The target was prefoldin subunit 5 from Triparma.

Target sequence: MGDMDLGTLSLEQLSQFKQQEENKLQTITSNYQQLKSAQARFISSRDTLSSYNPNFEGSSIMVPLTQSLYVPGLARDVKQVTVELGTGFYATKTVPEAVKFLQRKIDLVGKNADGLLQVVSMTRKNIEAIMMTMQGKMDEIREKRGAMMGSAN

Starting binder sequence: MKSKKEKLKEVGKVLKEKIKAKKNEENPLVDYAADQFDDYVDDILEDEDINVENYVFVPADNEEELDPAEKFFRSLYKKIYEVLKKLNQ

Binding was never measured; all structures and outcomes described here are computational predictions.

The first step applied V56A+Y77L+L84F to the starting design. Binder V56 formed a backbone hydrogen bond with target Y90, while Y77 rested on target G86 and F89, and L84 grazed F89. Predicted affinity fell, and the starting design remained the incumbent. A56 kept the hydrogen bond, which needs no particular side chain, but L77 lost target G86 and F84 found no stable contact. The binder's E46 also lost a salt bridge to target R104. Poorer coverage around target F89 may have contributed, although the three substitutions were not separated.

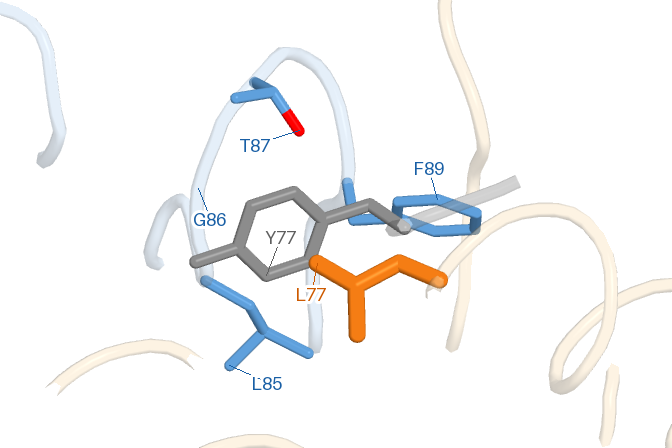
Y77L is shown near target L85, G86, T87 and F89, with the old side chain in gray, the new one in orange and target residues in blue. Here and below, any dashes link polar atoms that lie close in one sampled model; the text goes by what most predictions agree on, which may be fewer bonds.

The second step was D43Y+F57Y+R74Y. Binder D43 made salt bridges with target K93 and R104 and lay against F101. Binder F57 covered target G88 and F89, and R74 touched target T87. The variant was inferior by the score and was dropped. The model could not place it reliably, so its contacts were unknown. Tyrosine cannot supply the charge with which aspartate paired with two basic residues, making position 43 a plausible but unconfirmed source of the loss.

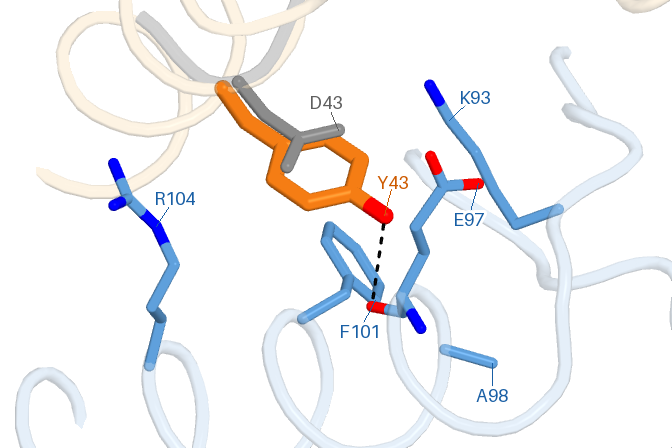
D43Y is shown with target K93, E97, A98, F101 and R104.

In P28M+N54F+Y55R+E70G, the most extensively engaged residue replaced was binder Y55, which lay on target L85, F89 and A91. Binder P28 brushed target N31, N54 shared a backbone hydrogen bond with target T92, and E70 contacted target T87. The calculation strongly disfavored this combination, leaving the incumbent in place. No dependable binding mode emerged. A charged arginine would be expected to suit the nonpolar patch under Y55 poorly, and glycine at 70 could have loosened the binder's third helix.

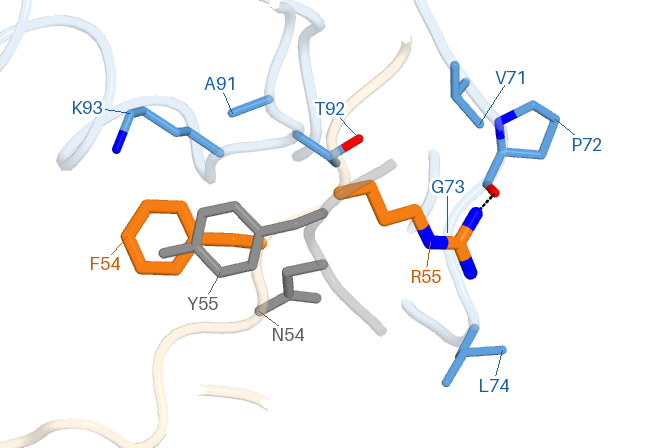
Y55R and N54F are shown with target V71, P72, G73, L74, A91, T92 and K93.

The next step made one substitution, Q36E, in the binder's second helix, where the glutamine hydrogen-bonded to target K105 and lay against K105 and L108. Predicted affinity rose, and the variant became the incumbent. The binder shifted on the target, bringing E36 against target L108 and K111 and near the like charge of D107. Binder P28 gained target L35, and L29 exchanged target N31 for L108 and V109, while D39 lost its salt bridge to target R104. An acid might suit this lysine-rich helix, but E36 formed no salt bridge in this pose, and the mixed changes in contact did not clearly explain the gain.

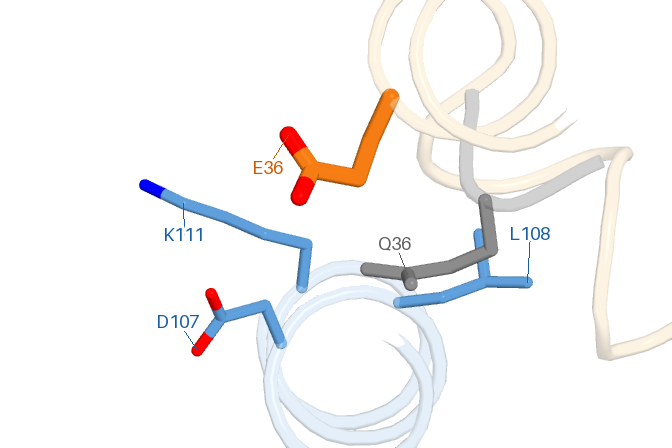
Q36E is shown with target D107, L108 and K111, with the old binder laid onto the new pose.

E25P+Y40S+F73I was then built on that design. Binder E25, in a loop, had no lasting target contact. Y40 now lay on target R104, K105 and L108, and F73 on target F42, K105, L108 and V109. By the model, the variant was more likely to bind, and it was carried forward. The pose moved again: S40 hydrogen-bonded to the backbone of target L85, I73 met target T87, and P25 stayed off the interface. Binder L29 and Y32 regained target N31 and L35, respectively, and P28 reached target L116. In this arrangement E36 formed a salt bridge with target K105, and D39 again paired with R104. Removing two bulky rings may have let the binder settle more favorably, but no substitution could be credited alone.

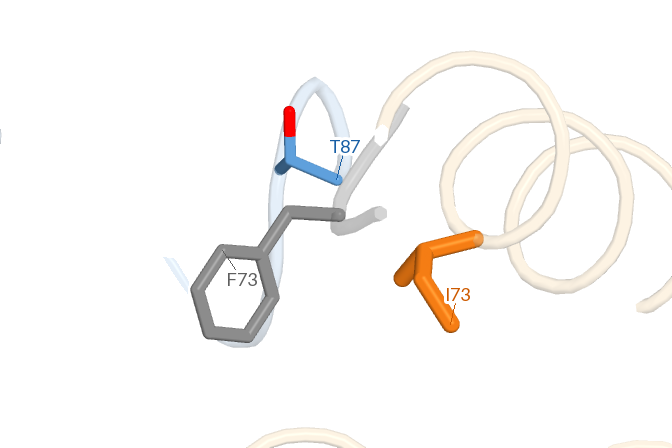
F73I is shown with target T87, with the old binder laid onto the new pose.

The sixth step, E36D+D39N+Y55E+E70L, altered both residues in those salt bridges, along with binder Y55, on target L85, F89 and A91, and E70, now hydrogen-bonded to target T87. Predicted affinity dropped sharply and the variant was discarded. Its position on the target was uncertain. The substitutions shortened one acid, neutralized another, removed a hydrogen-bonding side chain and put a charge against a nonpolar patch, any of which could have been costly. As with Y55R, a charged residue at 55 accompanied a large loss without being isolated as its cause.

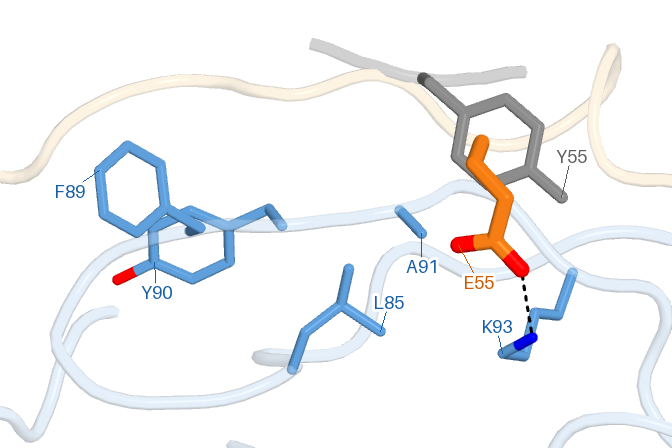
Y55E is shown with target L85, F89, Y90, A91 and K93.

Y32I+D39S+Y77Q+L84R involved both the helical and the strand regions of the target's surface. Binder Y32 spanned target L35, L108, V109 and N112, and D39 paired with target R104. Binder Y77 covered target G86, T87 and F89, and L84 also touched F89. The result was far inferior by the score and was not kept. Without a trustworthy pose, the explanation could only be inferred: serine gave up the charge at 39, while glutamine and arginine put polar groups where target F89 had had nonpolar neighbors.

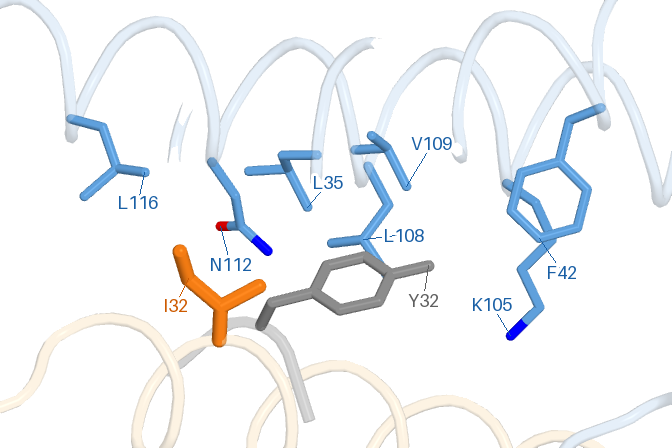
Y32I is shown with target L35, F42, K105, L108, V109, N112 and L116.

A34V changed a residue in the binder's second helix that had no persistent contact with the target. Predicted affinity was essentially unchanged, and the incumbent stood. Valine made no stable contact either, which was presumably why its extra bulk mattered little.

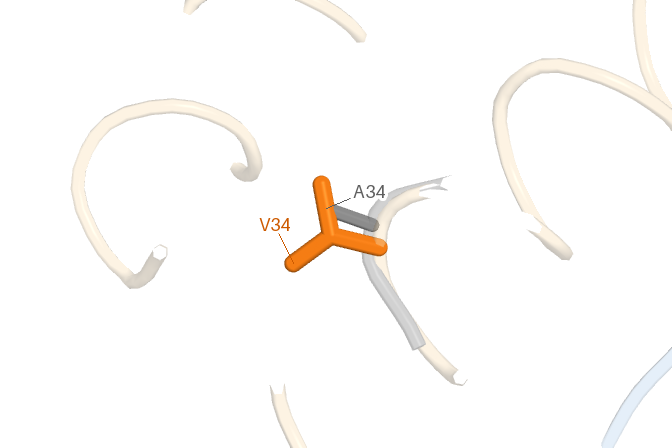
A34V is shown, with no target residue close enough to be drawn.

N54D was tried next. The binder's asparagine lay against target T92 and shared a backbone hydrogen bond with it. The calculation had no real preference between the two designs, so the substitution was not adopted. Aspartate preserved both interactions, as might be expected of a similarly sized residue bonding through its main chain.

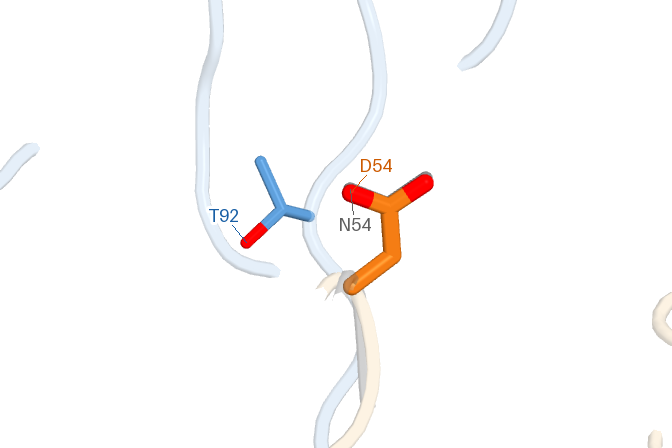
N54D is shown beside target T92.

The tenth step included the same substitution in G12L+N27E+D31N+N54D. Apart from the contacts of binder N54 with target T92, these positions were peripheral: G12 and N27 had no regular partner on the target, and D31 only skimmed target N112. This variant was superior by the score and replaced the incumbent. Contacts at the four positions were unaltered, though binder I44 gained target L85 and L84 lost target F89. Since N54D alone had been neutral, the benefit probably required at least one of the other substitutions. Leucine favors a helix more than glycine does and may have steadied the binder's first helix, but the contacts offered no clear explanation.

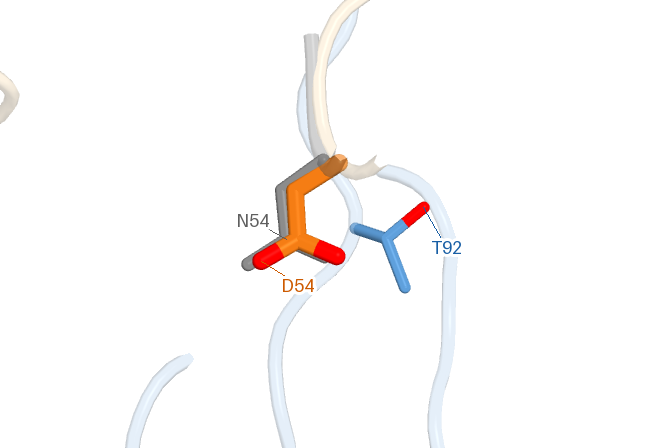
N54D, one of this step's substitutions, is shown beside target T92.

I44V+V83A+L87I followed. Binder I44 sat on target L85 and F89, whereas V83 and L87, in the third helix, had no settled target contacts. The variant was about as likely to bind, by the model, and the incumbent was retained. V44 still reached target F89 but not L85, and A83 and I87 remained disengaged. Binder Y55 also lost target L85, while L84 recovered F89. The patch appeared to tolerate this modest redistribution of nonpolar contacts.

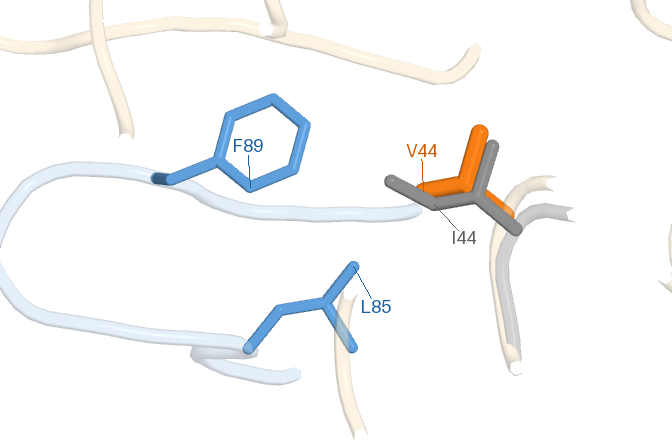
I44V is shown with target L85 and F89.

Y32L tested in isolation the binder tyrosine that lay across target L35, L108, V109 and N112. The calculation disfavored the leucine, and tyrosine was kept. L32 held three of those partners but lost target L108, while binder L84 regained target F89. Leucine may have covered less of this surface than the ring had, without adding a polar interaction in return.

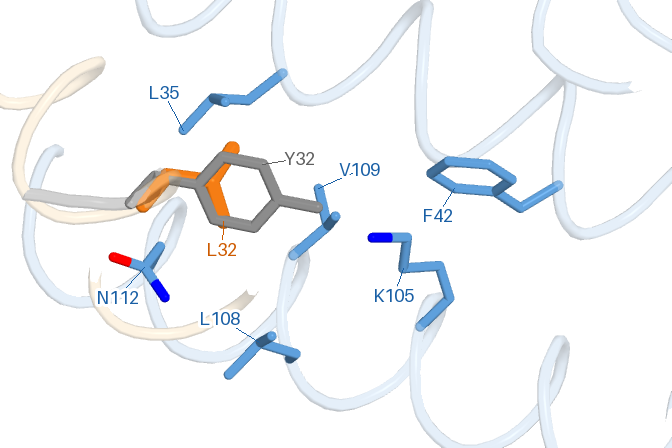
Y32L is shown with target L35, F42, K105, L108, V109 and N112.

The thirteenth step was D35N+E36M+S40Y+V58Y. Binder D35 touched target L108 and hydrogen-bonded to N112, E36 paired with target K105, and S40 bonded to the backbone of target L85. Binder V58 lay on target Y90 and made a backbone hydrogen bond with G88. Predicted affinity fell steeply, and the incumbent was unchanged. N35 kept its hydrogen bond but lost target L108, and Y58 behaved much as valine had. M36 lay on target K105 and L108 with no salt bridge, although binder D39 picked up K105. Y40 covered target L85 and F89 but gave up the hydrogen bond, and binder I44 lost both of those residues. The restored tyrosine may thus have displaced I44, compounding the removal of two acids that faced a basic helix.

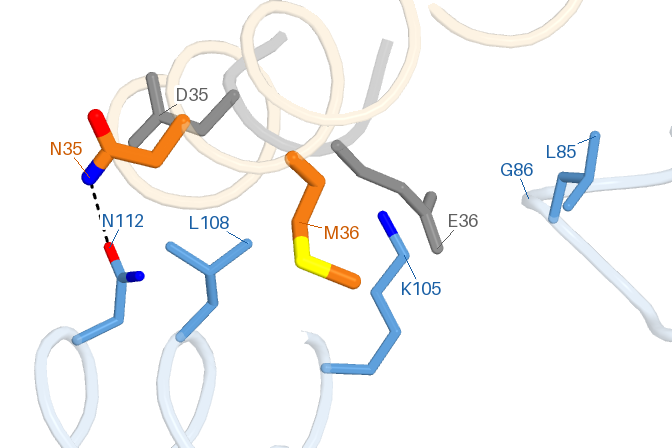
E36M and D35N are shown with target L85, G86, K105, L108 and N112.

E17K reversed a charge in the binder's first helix, at a position with no sustained target contact. The two designs were comparable by the score, and E17 was retained. The lysine likewise stayed clear of the target, probably too far away for its charge to matter.

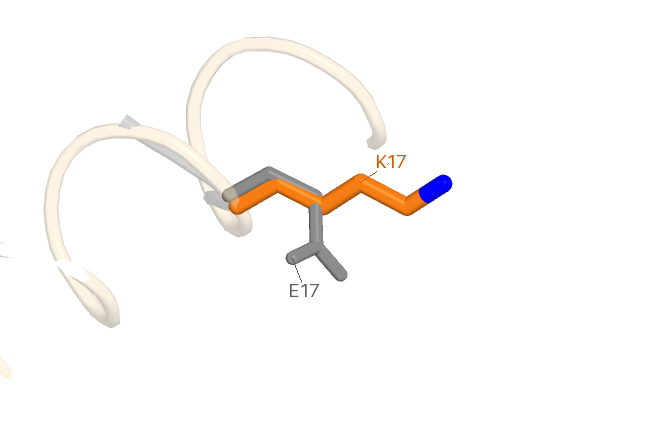
E17K is shown, with no target residue near enough to appear.

In D39T+S40G+I44A+D54Y, the residues replaced were binder D39, paired with target R104; S40, bonded to target L85; I44, resting on target L85 and F89; and D54, against target T92. By the model, this variant was much less likely to bind, and it was set aside. T39 merely grazed target L108, G40 scarcely reached L85, and A44 had no stable contact. Y54 preserved the interactions with target T92. The loss therefore probably arose in the binder's second helix, where a salt bridge, a hydrogen bond and nonpolar packing disappeared together.

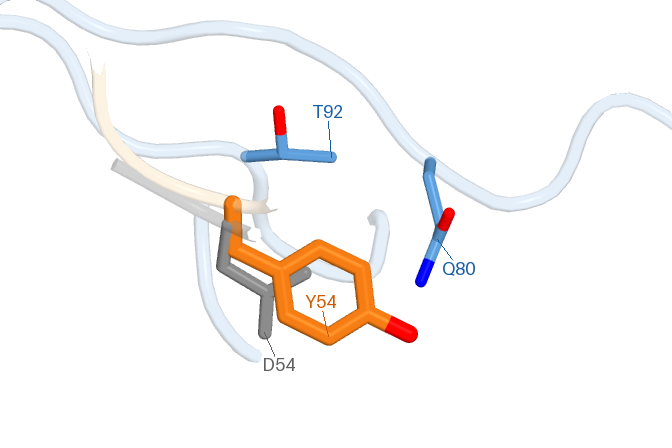
D54Y is shown with target Q80 and T92.

N51E placed an acid in a binder loop where asparagine had made no consistent contact with the target. Predicted affinity held roughly level, and the incumbent remained. Glutamate also found no partner, suggesting that the position contributed little to the interface.

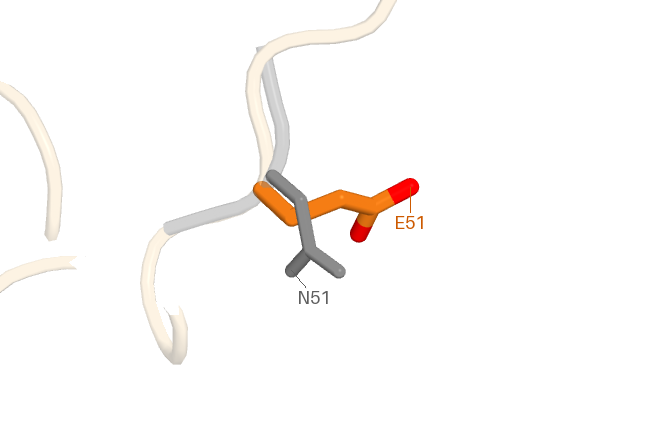
N51E is shown, with no target residue within drawing range.

Y32D returned to the binder tyrosine on target L35, L108, V109 and N112. The calculation favored neither design appreciably, and the incumbent was kept. D32 lost target L108 and V109 but still touched L35 and N112, and it added a hydrogen bond to N112. Binder L29 gained target Q34, and E36 and S40 formed new hydrogen bonds with target K105. These interactions may have offset the lost packing, a compensation that leucine had not provided. An aromatic ring was evidently not the only workable choice here.

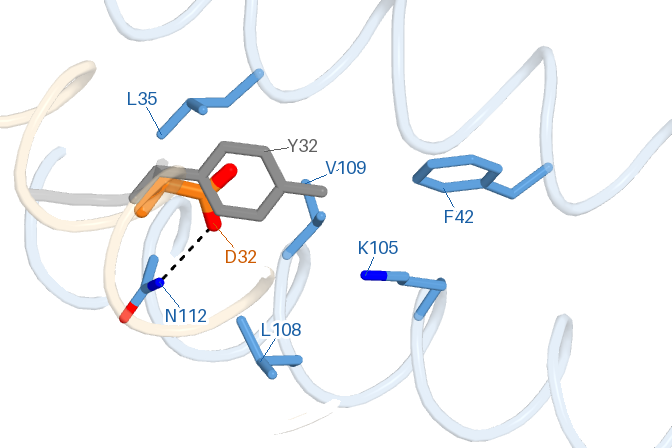
Y32D is shown with target L35, F42, K105, L108, V109 and N112.

The best design overall was thus the incumbent from the tenth step, carrying G12L+E25P+N27E+D31N+Q36E+Y40S+N54D+F73I. It was far superior to the starting design by the score, and its interface was predicted with confidence.

Final binder sequence: MKSKKEKLKEVLKVLKEKIKAKKNPEEPLVNYAADEFDDSVDDILEDEDINVEDYVFVPADNEEELDPAEKFIRSLYKKIYEVLKKLNQ

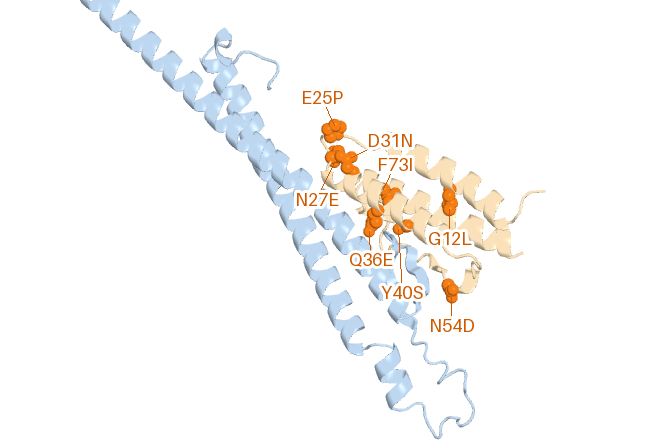
The final complex is shown with the target in pale blue, the binder in pale orange and the side chains that differ from the start as orange spheres.

The predictions favored a binder that engaged the target's helices and its exposed strand together. On the helical side, they favored acids at binder positions 36, 39 and 43, facing target K105, R104 and K93, with D35 bonded to target N112. Of these positions, only 36 was changed alone. Binder P28 and L29 covered the area around target N31, L35 and L116. Position 32 was served about equally by a broad tyrosine or a hydrogen-bonding aspartate, and less well by leucine.

On the strand side, the favored designs paired the backbone of binder residues 54, 56 and 58 with target T92, Y90 and G88, bonds that survived several side-chain changes. They surrounded target F89 with the aromatic and aliphatic side chains of binder I44, Y55, F57, Y77, I80 and Y81, with valine tolerated at 44. A small serine at 40 bonded to target L85, while binder E70, I73 and R74 met target T87. The model disfavored combinations that put a charge at 55, removed the acids of the second helix, restored bulk at 40 or stripped nonpolar cover from target L85 and F89, although these features were never tested singly. Individual substitutions away from the interface, at 17, 34 and 51, made little predicted difference.